# Mutating a minibinder against heat shock protein 67B2

The target is heat shock protein 67B2 from Nyssorhynchus, possibly a single domain of it: MSAIATYEEVLDLPNHPEKLLIDVRNPDELAETGKIPTSINIPLPQLEEGLKLAEPEFKTRYGREKPANETEIIFHCKMGGRAQKATDLAASLGYTNARNYKGSWTEWAAKQQEATK

The starting design is a 70-residue minibinder: QLVLTEEELERIERILFQIYQIFIDLAMKGRGRDRRRYDRMIHILEDLLIEVQERRERARRRRRHHHHHQ

Structure prediction before any mutation:
């Protein structure tokens, strides 16, 4: 499995409820731009605490089941840099299938705009 | 108008990326008390990196079109 997720893989996530997309931007960035469908927001400075939450607390805070160690977790941000830090952090916590949507919001927005023509 | 080569742009991108990594680490690890300032620097650096990356892509396309002879 590639460590880098593609636009096409992220576009397909509504068909894959077993996968988890995490936007590590700050909440004001999402308020300004919107979000990628299926994502939850865990700002990067809060990610370690969030991933260490017990299962019921994770679900209460984020509205999604806490991922298992083998769950495919895709991280994104604005341009992939913060998401790479998130991917590395998740791997250090035992998540064996953490991936980076490196194109992130910048690529998503551009390709979505192209698609609406 | 300053026209930088792809090699000069690559050097600039590397320097910017190193600085960017430092600010991400500061914001992430809770060092210092001014995380809002670190976040602001992160956003500035991201905008600069996006611009440099776009200029590198244009420079690569120019080289391929102009050097279509070997």
């Amino acid at each position: 499995m590639s460590a880098i997720a593609t636009y096409e893989e992220v576009l397909d996530l509504p068909n894959h409820p077993e996968k988890l997309l995490i936007d590590v931007r700050n909440p004001d960035e999402l308020a300004e731009t919107g979000k990628i469908p299926t994502s939850i927001n865990i700002p990067l400075p809060q990610l370690e605490e969030g991933l260490k939450l017990a299962e019921p607390e994770f679900k209460t805070r984020y509205g999604r089941e806490k991922p298992a160690n083998e769950t495919e977790i895709i991280f994104h941000c604005k341009m992939g840099g913060r998401a790479q830090k998130a991917t590395d952090l998740a791997a250090s916590l035992g998540y064996t299938n953490a991936r980076n949507y490196k194109g992130s919001w910048t690529e998503w927005a551009a390709k979505q705009q192209e698609a609406t023509k | 108008q300053l026209v930088l080569t792809e090699e000069e742009l690559e050097r600039i991108e590397r320097i910017l990326f190193q600085i960017y990594q430092i600010f991400i680490d500061l914001a992430m690890k809770g060092r210092g008390r001014d995380r809002r300032r670190y976040d602001r620097m992160i956003h500035i650096l991201e905008d600069l990196l996006i611009e440099v990356q776009e200029r590198r892509e244009r420079a690569r396309r120019r080289r391929r079109h102009h050097h279509h002879h070997q």

The site on the target combines helical residues, including Glu29, Leu44, Gly81, Arg82 and Lys85, with loop residues, including Asn26, Lys78 and Met79. The binder meets it with two helices. On the first, Tyr20 rests on target Gly81, Ile24 against Arg82 and Lys85, and Met28 against Leu44, while Gln21 and Asp25 make polar contacts with Lys85. On the second, Asp39 hydrogen-bonds to target Asn26, Glu46 and Asp47 pair with Arg82 and Lys78 respectively, and Leu49 and Ile50 lie against Met79.

All structures and effects here are computed, by comparing predicted interfaces, and none is measured. Each trial mutates the binder and is judged against the incumbent, the best design so far.

## Trial 1: Arg63Ala

Arg63Ala is predicted to be neutral. The position lies far along the second helix, where neither arginine nor alanine keeps hold of the target, so the lost charge seems to matter little. The starting design remains the incumbent.

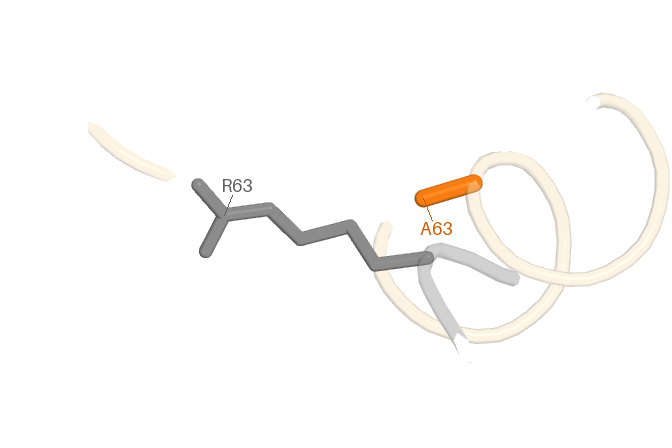
Arg63Ala, with no target residue near enough to draw; close-ups show the old side chain in gray, the new in orange and target residues in blue. In every panel, a dashed line is a polar contact in that particular model; only those that persist from model to model count as bonds in the text.

## Trial 2: Glu46Asp

Glu46Asp is predicted to bind worse. Aspartate keeps the glutamate's salt bridge to target Arg82, its packing on Lys78 and Met79, and its unfavorable proximity to Glu29. Elsewhere, binder Ile24 gains contact with Gly81 while Gln21 loses its hydrogen bond to Lys85. The shorter side chain may shift this design's seating, and it is not adopted.

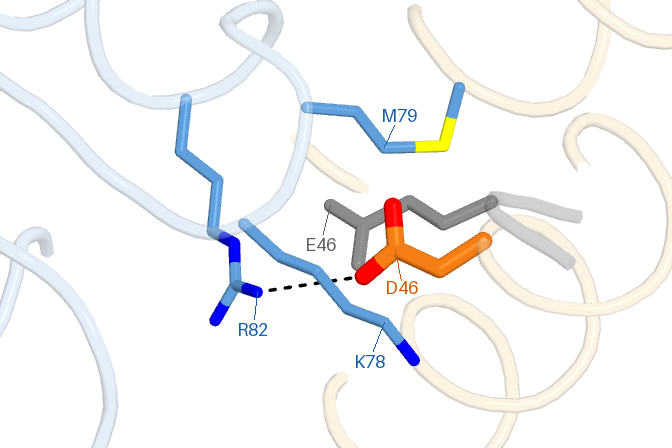
Glu46Asp beside target Lys78, Met79 and Arg82.

## Trial 3: Ile50Glu

With Ile50Glu, predicted affinity is much lower. Isoleucine gives target Met79 a nonpolar partner on the second helix, and after its replacement the complex cannot be modelled reliably. This design may depend on that packing, so isoleucine stays.

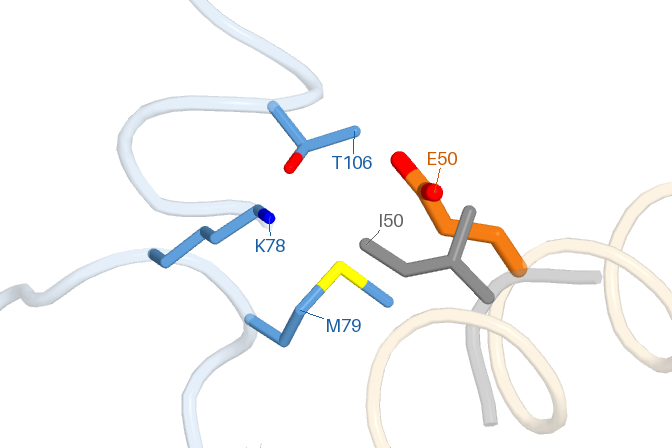
Ile50Glu with target Lys78, Met79 and Thr106.

## Trial 4: Tyr20Asn

Tyr20Asn ranks worse. The tyrosine covers target Gly81, whose lack of a side chain allows a close approach, whereas asparagine only grazes it. Binder Phe17 now reaches Met79 and Gly81, and Gln21 trades its hydrogen bond to Lys85 for one to the Gly81 backbone. Binder Arg35 leaves Pro45. The new contacts apparently fail to repay the losses, and the incumbent stands.

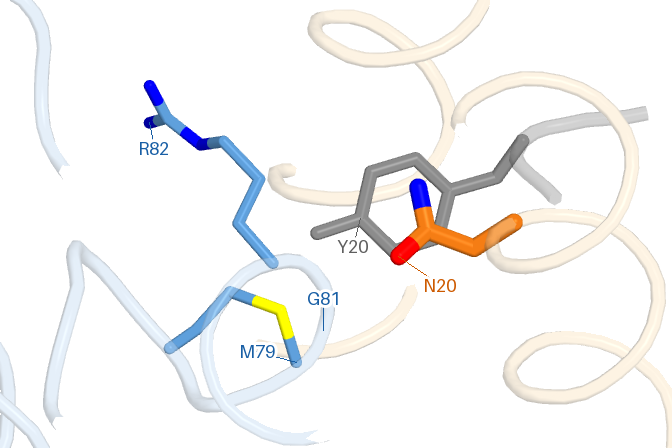
Tyr20Asn near target Met79, Gly81 and Arg82.

## Trial 5: Ala27Leu/Glu46Asp/Ile50Glu

Ala27Leu/Glu46Asp/Ile50Glu is a far poorer predicted binder. Ala27, on the first helix, only brushes target Pro45, and with no dependable model there is no telling where leucine would sit. The other two mutations are each unfavorable alone in this incumbent, and the added leucine does not rescue them.

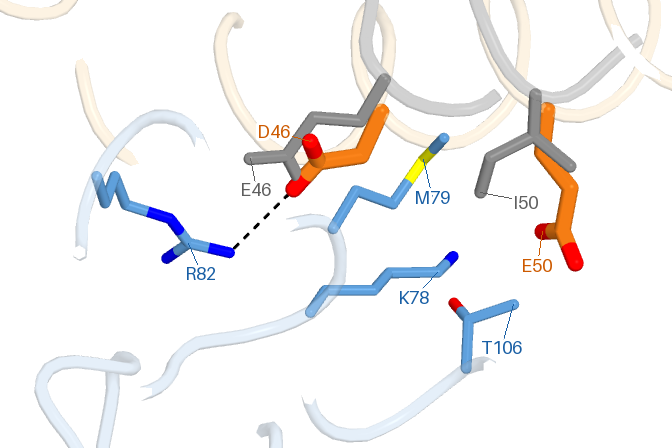
The Glu46Asp and Ile50Glu mutations with target Lys78, Met79, Arg82 and Thr106.

## Trial 6: Phe17Glu/Glu46Asp/Ile50Glu

Phe17Glu/Glu46Asp/Ile50Glu ranks far worse. Phe17, on the first helix, has no stable target partner in the incumbent, and the variant has no trustworthy placement. Since Ile50Glu alone causes a similar collapse, the cost of removing the aromatic ring cannot be judged.

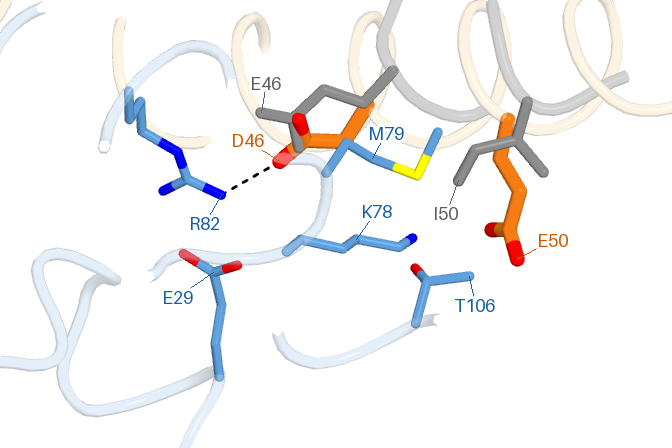
The Glu46Asp and Ile50Glu mutations with target Glu29, Lys78, Met79, Arg82 and Thr106.

## Trial 7: Tyr20Asp/Glu46Ala/Gln53Arg

Tyr20Asp/Glu46Ala/Gln53Arg is predicted to be strongly deleterious. Asp20 scarcely reaches target Gly81, and Ala46 still touches Lys78 and Met79 but cannot pair with Arg82. Arg53 lies against Met79, which glutamine only skimmed, and hydrogen-bonds to its backbone, though it brings positive charge near target Lys102.

Binder Phe17 gains Gly80, Gly81 and Gln84, while Arg35, Ile42 and His43 lose Pro45, Arg82 and Glu29 respectively. The missing salt bridge is a plausible cause, but the three effects are entangled.

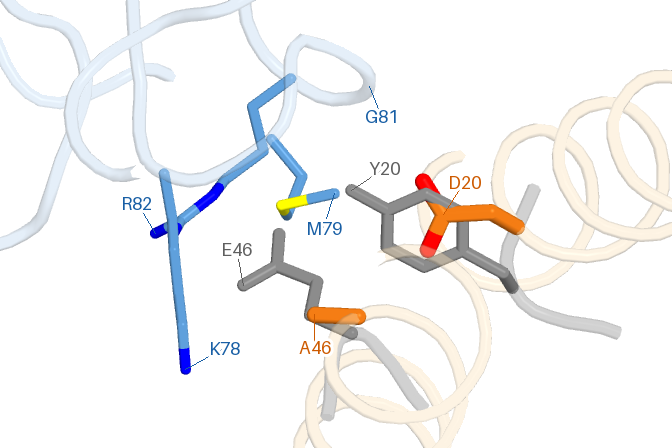
The Glu46Ala and Tyr20Asp mutations with target Lys78, Met79, Gly81 and Arg82.

## Trial 8: Asp47Thr

Predicted affinity is lower with Asp47Thr. Uncharged threonine gives up the salt bridge to target Lys78 and finds no other partner. Binder His43 also parts from Glu29, and Ile50 from Met79, suggesting that the aspartate helps seat this stretch of the second helix. Asp47 is retained.

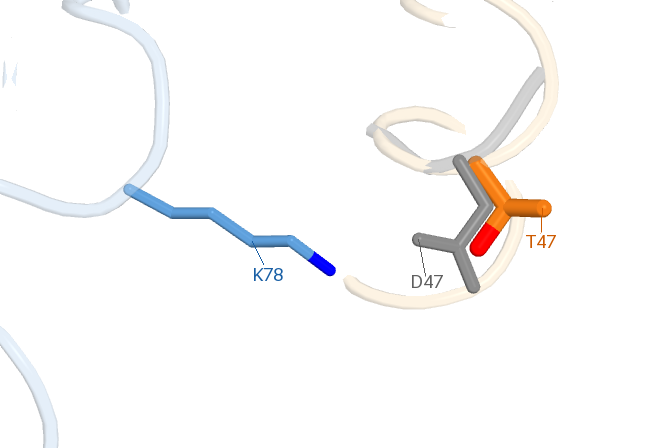
Asp47Thr beside target Lys78.

## Trial 9: Arg35Lys/His43Gln/Asp47Glu

Arg35Lys/His43Gln/Asp47Glu is predicted to bind much worse. Lys35 preserves the contact with target Pro45, but Gln43 loses the histidine's packing on Glu29. Glu47 fails to pair with Lys78 despite its charge, and binder Ile50 slips off Met79. Chemically similar replacements can thus miss the original geometry, although no single one can be blamed here.

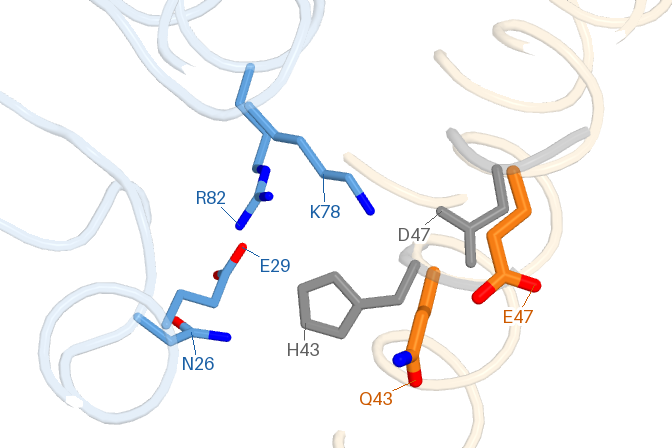
The His43Gln and Asp47Glu mutations with target Asn26, Glu29, Lys78 and Arg82.

## Trial 10: Glu46Ala

Glu46Ala alone ranks far worse. Alanine removes the carboxylate that pairs with target Arg82, and no reliable bound arrangement emerges. That pairing probably outweighs any repulsion from nearby target Glu29.

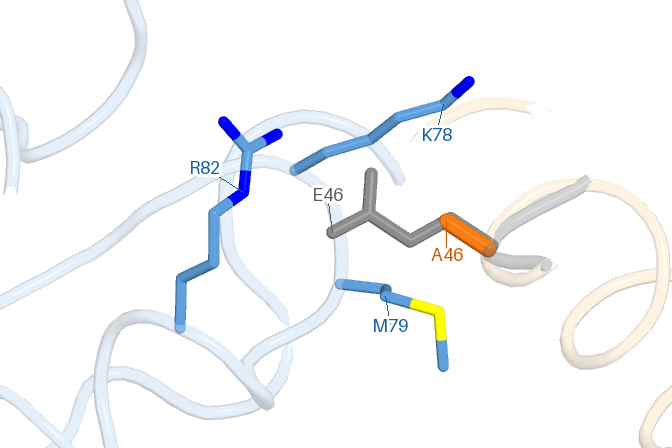
Glu46Ala laid onto the earlier design's pose, with target Lys78, Met79 and Arg82.

## Trial 11: Ile24Leu

Ile24Leu leaves predicted affinity about unchanged. Isoleucine lies against both target Arg82 and Lys85, whose long side chains offer nonpolar surface, while leucine keeps only Lys85. Binder Ile42 also loses Arg82, and Glu46 loses Lys78. The contacts do not explain why this costs so little. The incumbent keeps isoleucine.

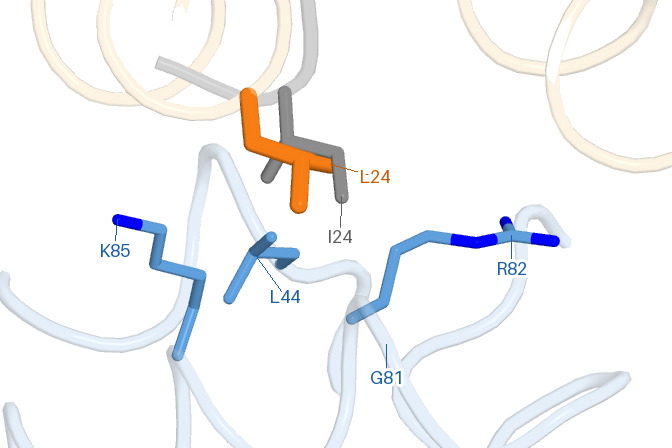
Ile24Leu with target Leu44, Gly81, Arg82 and Lys85.

## Trial 12: Glu46Met

Glu46Met is a much poorer predicted binder. Methionine has roughly the glutamate's reach but no charge to offer target Arg82, and its complex cannot be placed with confidence. Together with the alanine result, this suggests that filling the space is no substitute for an acid.

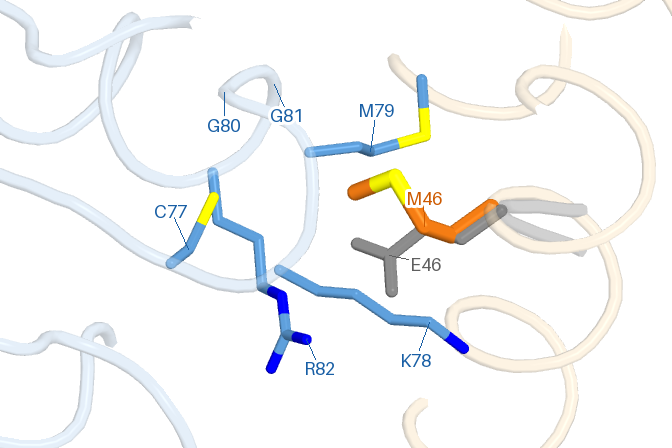
Glu46Met laid onto the earlier design's pose, with target Cys77, Lys78, Met79, Gly80, Gly81 and Arg82.

## Trial 13: Tyr20Gln/Gln21Ser/Arg35Ala

Tyr20Gln/Gln21Ser/Arg35Ala is predicted to bind better and becomes the incumbent. Gln20 makes only glancing contact with target Gly81, Ser21 preserves the hydrogen bond to Lys85, and Ala35 gives up Pro45. Binder Phe17 now settles on Met79 and Ile24 on Gly81, although Asp47 loses its salt bridge to Lys78.

Smaller side chains may let the first helix sit more favorably, but no one mutation can be credited. Tyrosine at position 20 is evidently dispensable in this combination.

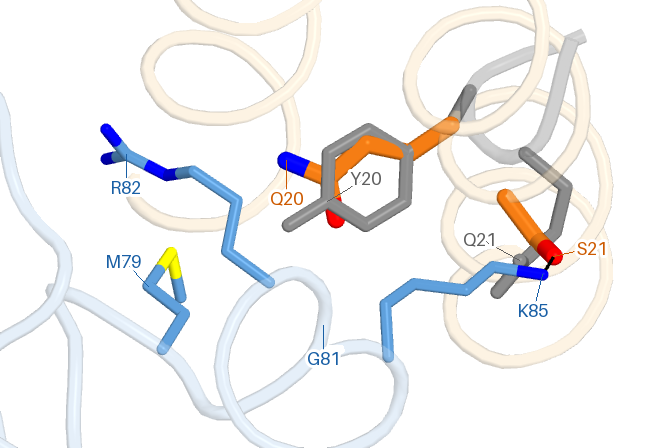
The Tyr20Gln and Gln21Ser mutations with target Met79, Gly81, Arg82 and Lys85.

## Trial 14: Glu46Asp

In the new incumbent, Glu46Asp is predicted to be beneficial, and it is carried forward. Aspartate keeps the salt bridge to target Arg82 and the packing on Lys78 and Met79, and this time the charge is clear of Glu29. Binder Asp47 recovers its pairing with Lys78, and Phe17 reaches Lys102.

The same mutation ranks worse in trial 2, where the like charges stay close. The preferred length of this acid seems to depend on how the rest of the binder sits.

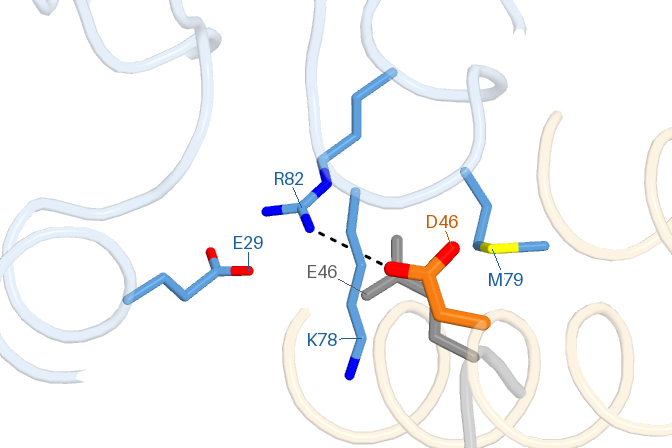
Glu46Asp with target Glu29, Lys78, Met79 and Arg82.

## Trial 15: Leu48Met/Ile50Glu/Arg63Ala

Leu48Met/Ile50Glu/Arg63Ala ranks about level with the incumbent and is not adopted. Positions 48 and 63 make no lasting target contact before or after. Glu50 maintains the isoleucine's contact with target Met79, adds Thr106 and forms a salt bridge to Lys78, which may compensate for the lost nonpolar surface.

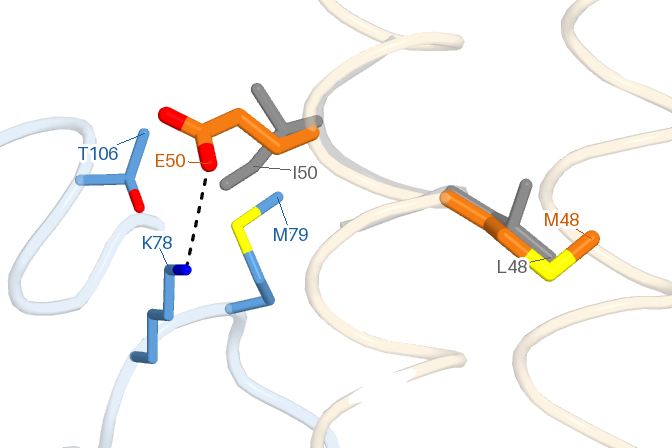
The Ile50Glu and Leu48Met mutations with target Lys78, Met79 and Thr106.

## Trial 16: Ile42Leu

Ile42Leu is predicted to bind far worse. Isoleucine on the second helix leans against target Arg82, the partner of binder Asp46. Leucine is the same size but branches farther from the backbone, and it yields no credible model of the complex. Shape may be critical here, and Ile42 stays.

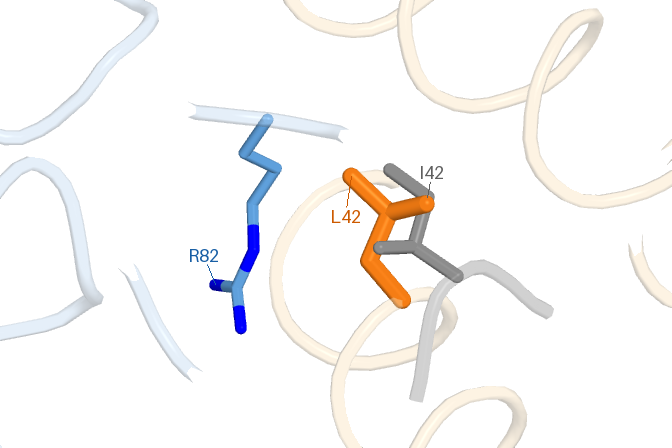
Ile42Leu beside target Arg82.

## Trial 17: Lys29Val

Lys29Val is predicted to be neutral. Neither side chain at this first-helix position engages the target steadily. Binder Phe17 loses contact with Met79 at no evident cost, and the incumbent is unchanged.

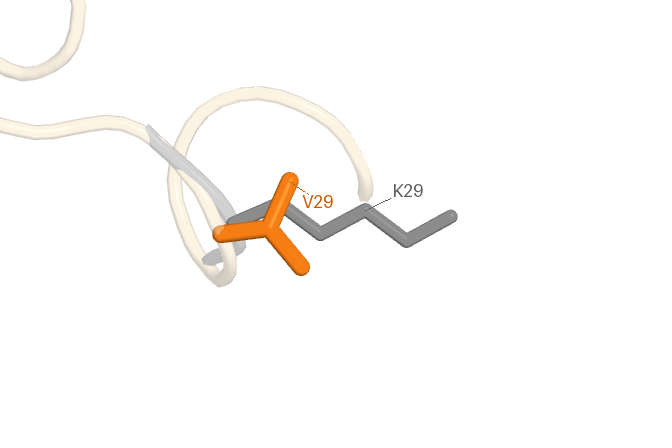
Lys29Val, with no target residue near enough to draw.

## Trial 18: Ile50Glu

Ile50Glu alone now ranks about the same as the incumbent, which keeps isoleucine. Glutamate again lies against target Met79 and Thr106 and pairs with Lys78. The tolerance in trial 15 therefore needs neither companion mutation. The contrast with trial 3 suggests that the adopted mutations hold the binder well enough to accommodate a charge here.

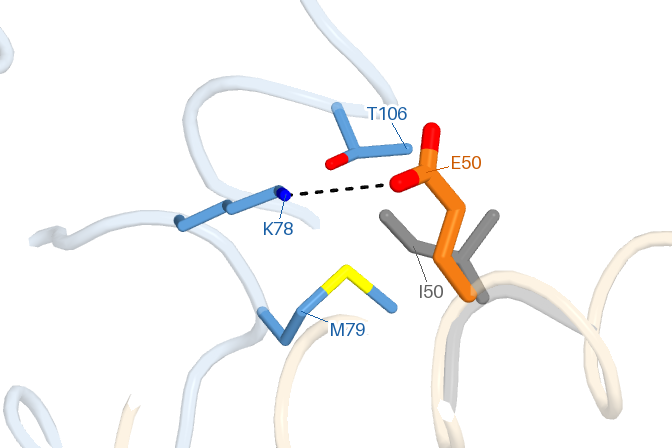
Ile50Glu with target Lys78, Met79 and Thr106.

## Trial 19: Asp46Val

With Asp46Val, predicted affinity is far lower. Valine is close to aspartate in size but cannot form the salt bridge to target Arg82, and the binder's placement becomes uncertain. Like alanine and methionine, it points to a need for negative charge. Asp46 is retained.

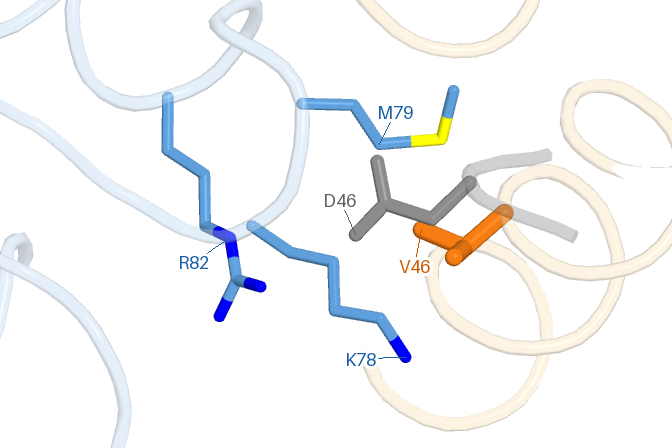
Asp46Val with target Lys78, Met79 and Arg82.

## The resulting design

The best design carries Tyr20Gln/Gln21Ser/Arg35Ala/Glu46Asp: QLVLTEEELERIERILFQIQSIFIDLAMKGRGRDARRYDRMIHILDDLLIEVQERRERARRRRRHHHHHQ

It ranks far better than the starting design, and its interface is predicted with confidence.

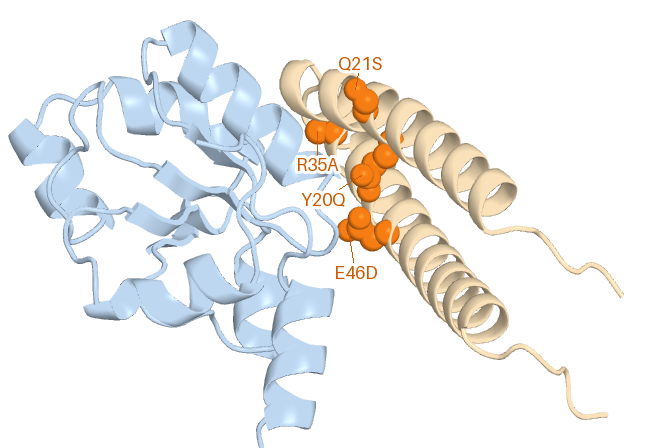
The whole final complex, with the target in pale blue, the binder in pale orange and side chains that differ from the start as orange spheres.

## What the target wants from a binder

The predictions favor, above all, an acid at binder position 46 to pair with target Arg82, with isoleucine at 42 against the same arginine. Aspartate is preferred at 46 when Gln20, Ser21 and Ala35 are present, where it stays clear of target Glu29. Aspartate is also favored at 47, facing Lys78.

Target Met79 is surrounded by binder Phe17, Leu49, Ile50 and Gln53. Isoleucine is the safer choice at 50, since glutamate is tolerated only in the improved design. Target Lys85 takes a hydrogen bond from Ser21, a salt bridge from Asp25 and packing from Ile24, where leucine also serves in the starting design. Binder Met28 on Leu44, Asp39 on Asn26 and His43 on Glu29 complete the modelled interface, though none is tested alone.

The predictions argue against nonpolar residues at 46, leucine at 42 and, in the starting design, threonine at 47 or asparagine at 20. The mutations tried at 29, 48 and 63, which lack steady target contact, bring no predicted gain. Because the same mutation can rank differently as the interface changes, preferences at 46 and 50 are best rechecked in each new design.